The target was a bacterial YhcG N-terminal domain-containing protein. Its site was mostly helical, with aromatic residues (Y40, W41, W83, Y84, F88, Y92), basic ones (K69, R80, R87, R91) and a loop running from D74 to S78.

Target sequence: MSTLTPNFDYEEMLLQAINHIRDGRNYLAKQISSTISSVYWNIGKLLFDRHLEEGYGSGVVKQLSVDLKREFPDMGLSPRNLWYMKRFYERYYQADTKLQRCVAVLPWRHNILPL

Starting binder, a 70-residue minibinder: MTMYEDFRQLFLRRLRERPGESPRQAFDETIAYIGRKYGPSNEMPTPAQDREFDEMVDQGIELLARVLAQ

Modelled complex:
Amino acid sequence: MSTLTPNFDYEEMLLQAINHIRDGRNYLAKQISSTISSVYWNIGKLLFDRHLEEGYGSGVVKQLSVDLKREFPDMGLSPRNLWYMKRFYERYYQADTKLQRCVAVLPWRHNILPL
Amino acid sequence: MTMYEDFRQLFLRRLRERPGESPRQAFDETIAYIGRKYGPSNEMPTPAQDREFDEMVDQGIELLARVLAQ
């Protein structure tokens, strides 16, 4: 029922970003090696799915950085790094076809992407 | 040293030092580290910085593919 305005809800994006950070840290307690990268990937995906463009999205990313640092002050959540998270997700997603030939028999790949 | 050269050294070192970690996990963690190292700034990336990051990711994906093919 959020379709009466543009499909952009900053507060929902912020809450989802906070939840991804918390979920990633919890997953690390069980798996040890991937929480930071899972946070990177999931925040990048969140930003990419919101279609934040270079000039159009810079103000949103800067505000997100301020709000996230209030919750997580020492996690390197600068505007530049948040934008890099988006770029990483986007570049990897576009390159996934190249990797399919090399990782077709390696089931671990989907454990990173779906969750 | 370029961002890609920095990434490559750290990624390959991580593979050697953590043989129980999957190459994909090592790749993802190294990317996150590079983002933290080069990302401290309240400014968005310049177009040149954006291109360097993209090139590092693209070349890193190619390196990962070669590691996985072994």

All structures and binding outcomes here were predicted by computer, not measured. Each step made a substitution in the incumbent, the best binder up to that point.

## Step 1: E43L

The binder's loop residue E43 hydrogen-bonded through its backbone to the target's R80. I'd call E43L a heavy loser for predicted binding. The variant had no reliable pose. Leucine retains the backbone groups, so the trouble may have been a greasy side chain where a polar one suited the loop.

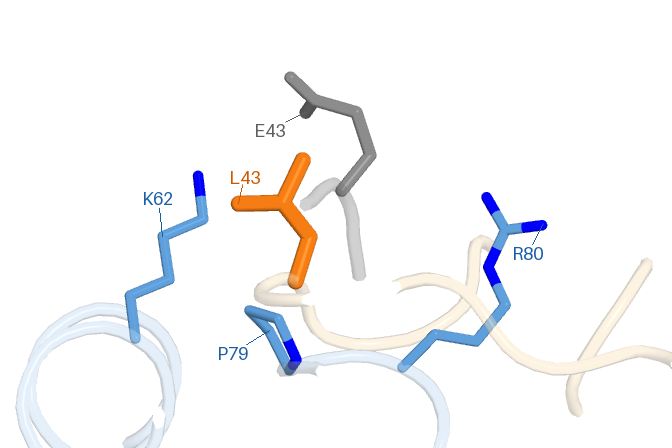
E43L overlaid on the earlier pose near target K62, P79 and R80, with the old side chain gray, the new one orange and target residues blue. Throughout, dashed lines are the polar contacts of just the one model drawn; a bond that most other predictions lack is treated as absent in the text.

## Step 2: G35Q

G35, in the binder's second helix, only grazed the target's Y40, N81 and Y84. What G35Q did, basically, was boost predicted binding, and it was carried forward. Q35 packed against target Y40, as did the binder's R36, which also hydrogen-bonded to it, while binder A32 shifted from Y40 to target S37. An uncharged side chain probably filled space that glycine had left empty, and may have steadied the helix.

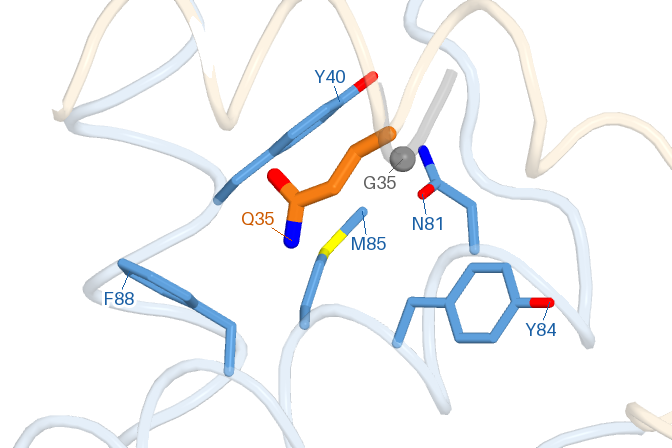
G35Q beside target Y40, N81, Y84, M85 and F88.

## Step 3: G39A

The backbone of the binder's loop residue G39 hydrogen-bonded to target S78 and to the backbone of target N81. Compared with the incumbent, G39A produced far looser predicted binding. No trustworthy pose emerged. Glycine allows close approaches and backbone angles that other residues resist, so even a methyl group may have upset this turn.

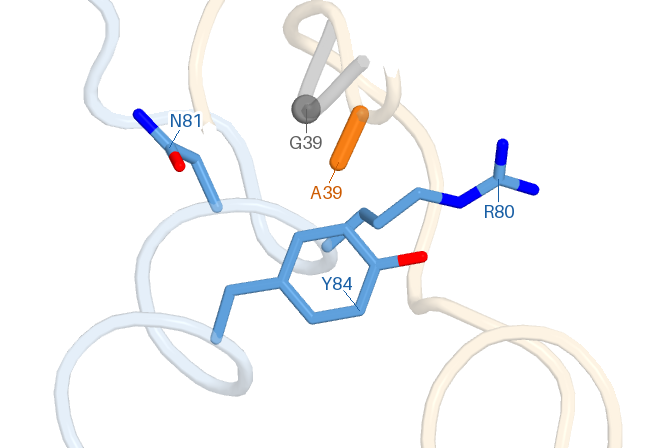
G39A overlaid on the earlier pose near target R80, N81 and Y84.

## Step 4: P40N

Next in the binder's loop, P40 lay in marginal contact with target S78. With P40N in place, predicted binding was stronger, and this variant became the incumbent.

N40 touched S78 just as lightly, but its neighbours rearranged. Binder R36 left target Y40 to pack on M75 and hydrogen-bond to the D74 backbone. Binder N42 settled against target P79, and G39 lost its bond to target S78. Removing proline's rigid ring perhaps let the loop seat itself better.

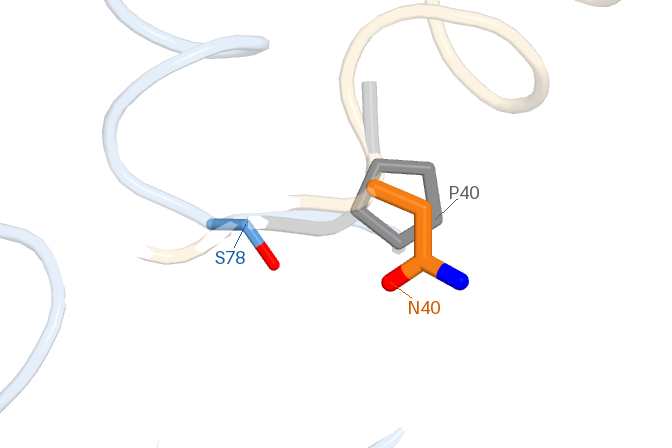
P40N beside target S78.

## Step 5: N42D

The binder's N42 hydrogen-bonded to target K69 and rested on P79. For N42D, expected binding was on par with the incumbent's, so asparagine stayed. D42 kept the packing and formed a salt bridge with K69. Exposed salt bridges often gain little over hydrogen bonds, because charged groups must give up favorable contacts with water, and that may have applied here.

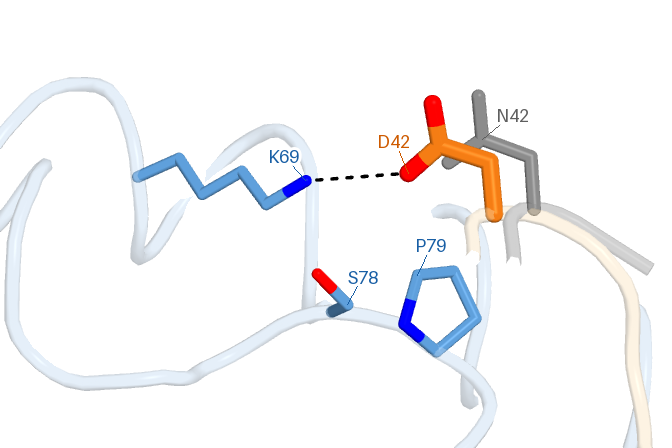
N42D beside target K69, S78 and P79.

## Step 6: Q49Y

In the binder's third helix, Q49 only brushed target R80 and Y84. I'd call Q49Y a loser for predicted binding, by a wide margin. The variant could not be placed with confidence. A slim, neutral, polar side chain may have suited the space beside R80 better than a bulky ring.

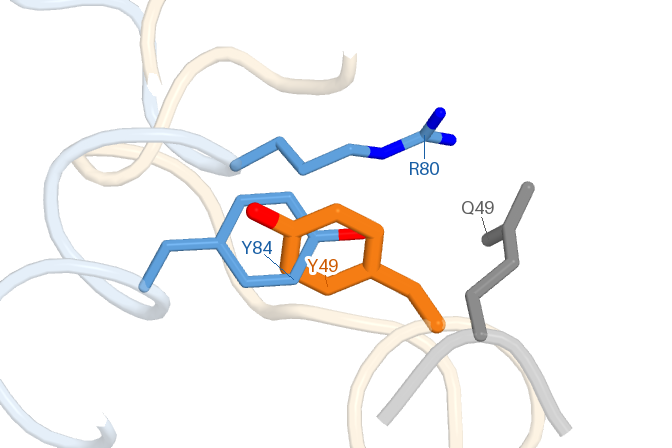
Q49Y overlaid on the earlier pose near target R80 and Y84.

## Step 7: Q25N

Q25, in the binder's second helix, made glancing contact with target S33. What Q25N did was leave predicted binding about as it was, and it was not kept. The shorter amide had no persistent target contact, suggesting that the original touch contributed little.

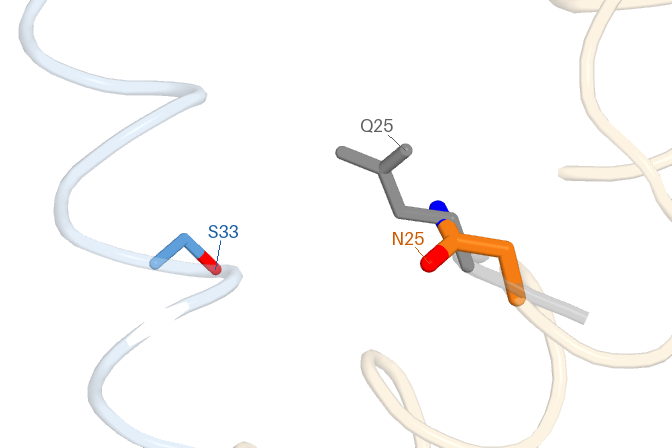
Q25N near target S33.

## Step 8: L68I

L68, near the binder's C-terminus, had packed on target V103 and L106 in the starting design but had no stable contact in the incumbent. L68I produced equivalent predicted binding, so leucine remained. I68 also stayed clear of the target, which probably explains why reshaping the side chain made no difference.

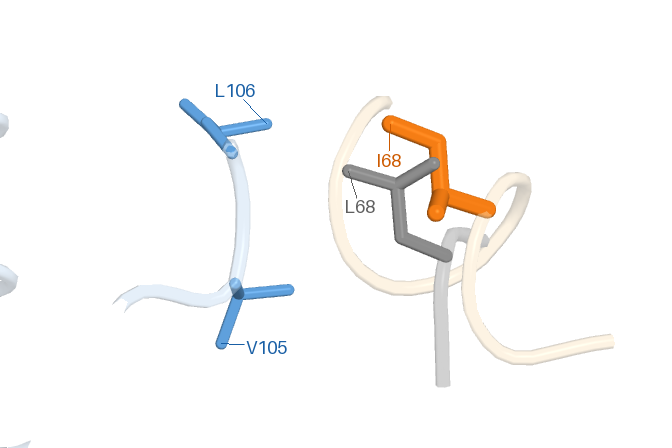
L68I with target V105 and L106.

## Step 9: Q35Y

The binder's Q35 lay against target Y40. With Q35Y in place, modelled binding was about the same as the incumbent's, and glutamine was retained.

Y35 packed on target Y40, N81, Y84 and M85, and its backbone hydrogen-bonded to N81. Binder G39 regained its bond to target S78. However, binder E29 and A32 lost contacts with target S37, and R36 lost its bond to the target's D74 backbone. The ring apparently fitted, but at a cost along the rest of the helix.

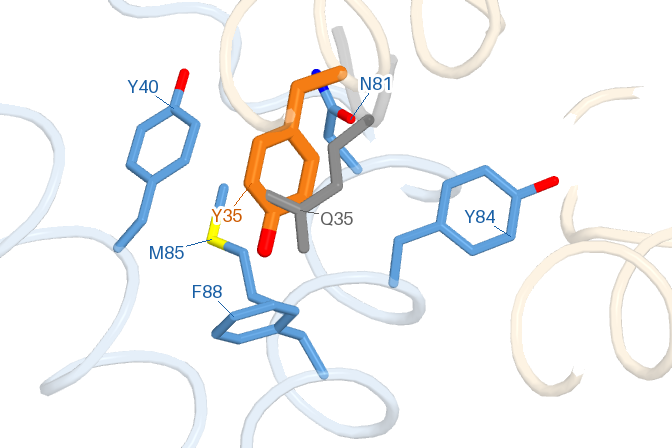
Q35Y beside target Y40, N81, Y84, M85 and F88.

## Step 10: D50I

D50, in the binder's third helix, only skimmed target W83, Y84 and R87. For D50I, expected binding was much weaker than the incumbent's. There was no dependable pose, and such light contacts do not explain so large a drop. Aspartate may have complemented the positive charge of target R87, its salt-bridge partner in the starting design.

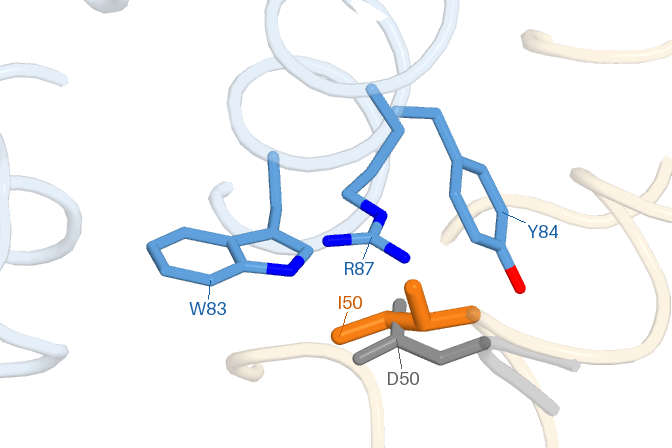
D50I overlaid on the earlier pose near target W83, Y84 and R87.

## Step 11: D28F

D28, in the binder's second helix, scarcely reached target S37. I'd call D28F a winner for predicted binding, and it became the incumbent. F28 packed against target W41, F88, Y92 and L115, with no other contact changes noted. The likely reason was that a large nonpolar ring could cover a hydrophobic patch that the short, charged aspartate had left unused.

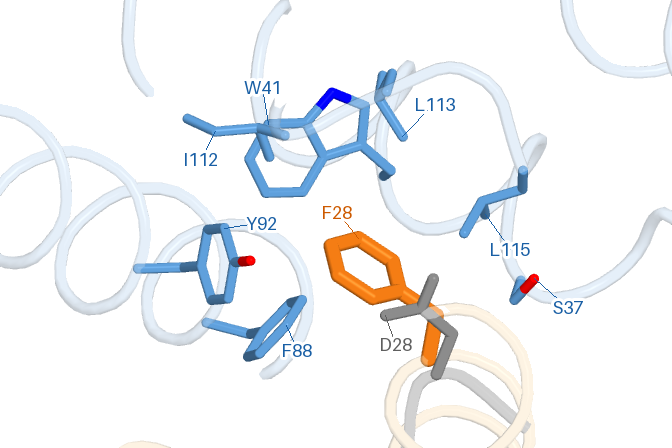
D28F among target S37, W41, F88, Y92, I112, L113 and L115.

## Step 12: Q49R

In this incumbent, the binder's Q49 hydrogen-bonded to target R80. What Q49R did was reduce predicted binding, so it was dropped. R49 packed against R80, bringing positive charges together. Binder E43 gained a salt bridge to R80, but S41 and the E43 backbone lost hydrogen bonds to it, and binder M44 came off target V61. Repulsion and added length probably disturbed this network, which had not welcomed tyrosine either.

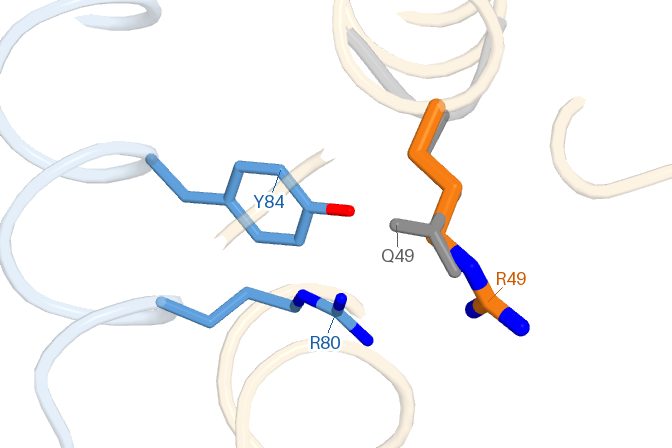
Q49R beside target R80 and Y84.

## Step 13: D58S

D58, in the binder's third helix, formed a salt bridge with target R91. D58S produced predicted binding equivalent to the incumbent's and was not adopted. The new serine hardly touched R91. Binder I61 now packed there, while D54 traded its salt bridge with target R87 for packing. The D58 bridge seemed dispensable, perhaps because neighbours compensated.

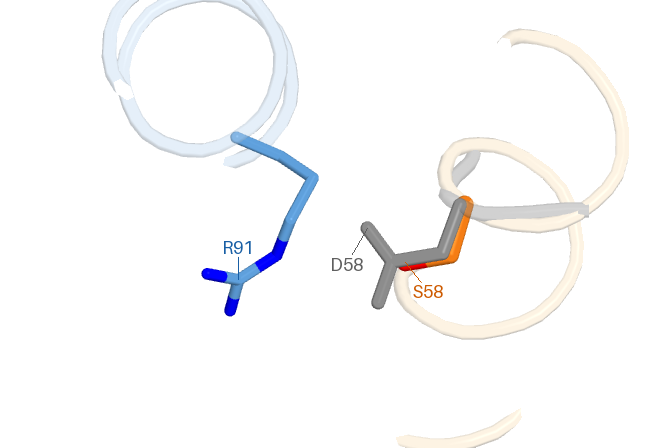
D58S beside target R91.

## Step 14: P45M

The binder's loop residue P45 nestled against target R80, W83 and Y84. With P45M in place, predicted binding was far weaker, and no convincing pose was found. Proline's compact ring packs well on aromatic faces while constraining the backbone. Methionine, though also nonpolar, probably supplied neither that shape nor that stiffness.

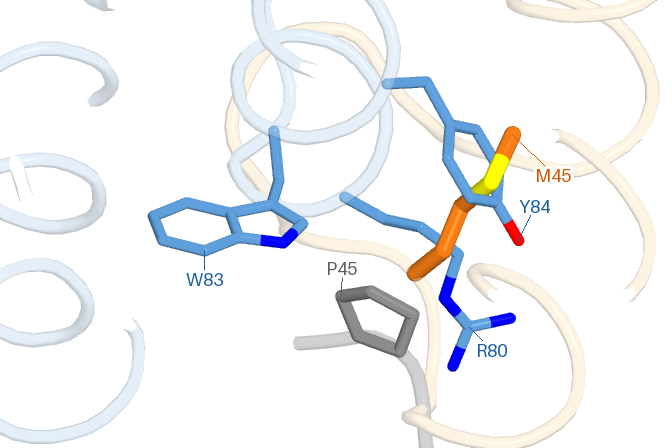
P45M overlaid on the earlier pose near target R80, W83 and Y84.

## Step 15: D54E

D54, in the binder's third helix, made salt bridges with target R87 and R91 and packed on the latter. For D54E, expected binding matched the incumbent's, so aspartate stayed. E54 kept both kinds of contact with R91 but lost the bridge to R87. Either acid seemed adequate beside these arginines.

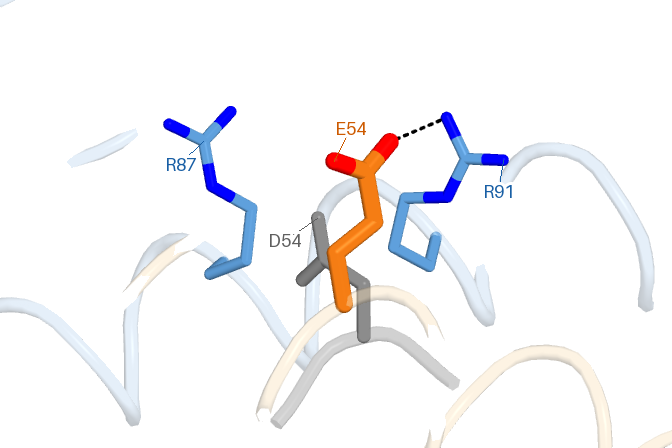
D54E beside target R87 and R91.

## Step 16: Q35R

The binder's Q35 packed on target Y40 and by now also hydrogen-bonded to the target's Y84 backbone. I'd call Q35R a major loser for predicted binding. R35 exchanged both contacts for a hydrogen bond to target N81, and binder A32 came away from target S37 and Y40. Since tyrosine had been tolerated, bulk alone was an unlikely cause. Arginine's charge and reach probably suited this largely aromatic pocket poorly.

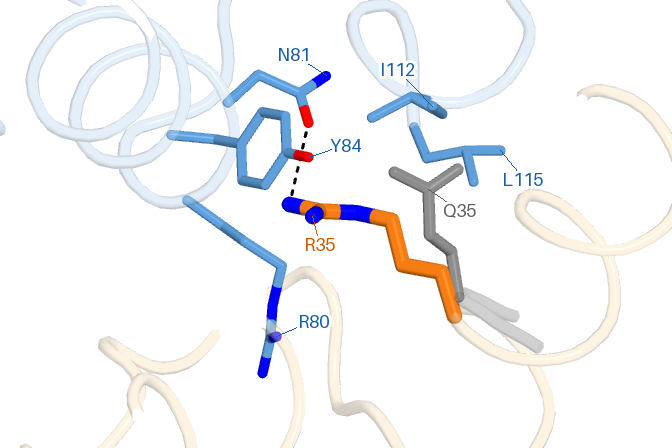
Q35R with the old binder overlaid on the new pose, near target R80, N81, Y84, I112 and L115.

## Step 17: E43Q

The binder's E43 still hydrogen-bonded through its backbone to target R80. What E43Q did was leave predicted binding essentially unchanged, and the incumbent stood. Q43 preserved that bond, and binder E29 picked up one to target S33. Taken with the leucine result, this suggested that polarity or side-chain shape mattered here more than negative charge.

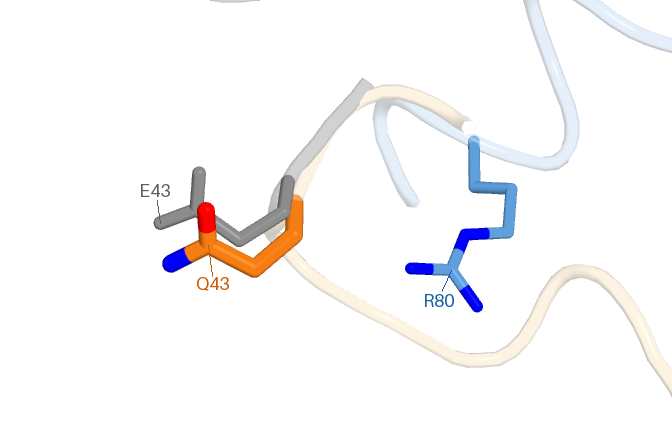
E43Q beside target R80.

## The resulting design

The best design overall carried D28F+G35Q+P40N. Its predicted binding was far better than the starting design's, and its interface was modelled with confidence.

Final binder: MTMYEDFRQLFLRRLRERPGESPRQAFFETIAYIQRKYGNSNEMPTPAQDREFDEMVDQGIELLARVLAQ

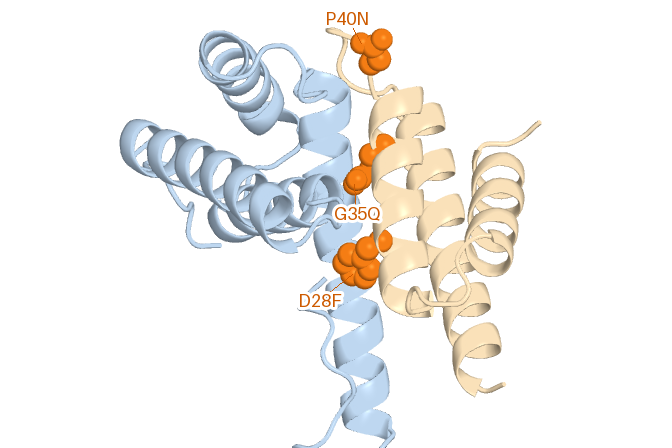
The final complex, with the target pale blue, the binder pale orange and side chains that differ from the start as orange spheres.

## What the target wants

The predictions favored nonpolar cover for the target's aromatic surface. Binder F28 filled the patch formed by target W41, F88, Y92 and L115. Binder F27, I31, F53, V57 and I61 also packed around target F88 and Y92, although they were never varied. Beside target Y40, binder position 35 did best with an uncharged side chain large enough to pack, either glutamine or tyrosine.

In the binder's loop, the predictions favored glycine at 39, asparagine over proline at 40, asparagine or aspartate at 42, glutamate or glutamine at 43, and proline at 45. The untested M44 lay against target V61, P79 and W83. Facing the target's arginines, the binder fared well with glutamine at 49, aspartate at 50 and either acid at 54, whereas the charge at 58 was optional. Conservative changes at 25 and 68 made little difference.

The changes to avoid, on these predictions, were arginine at binder position 35 or 49, replacement of G39 or P45, and hydrophobic or aromatic side chains at 43, 49 and 50, where even lightly touching polar residues appeared to matter.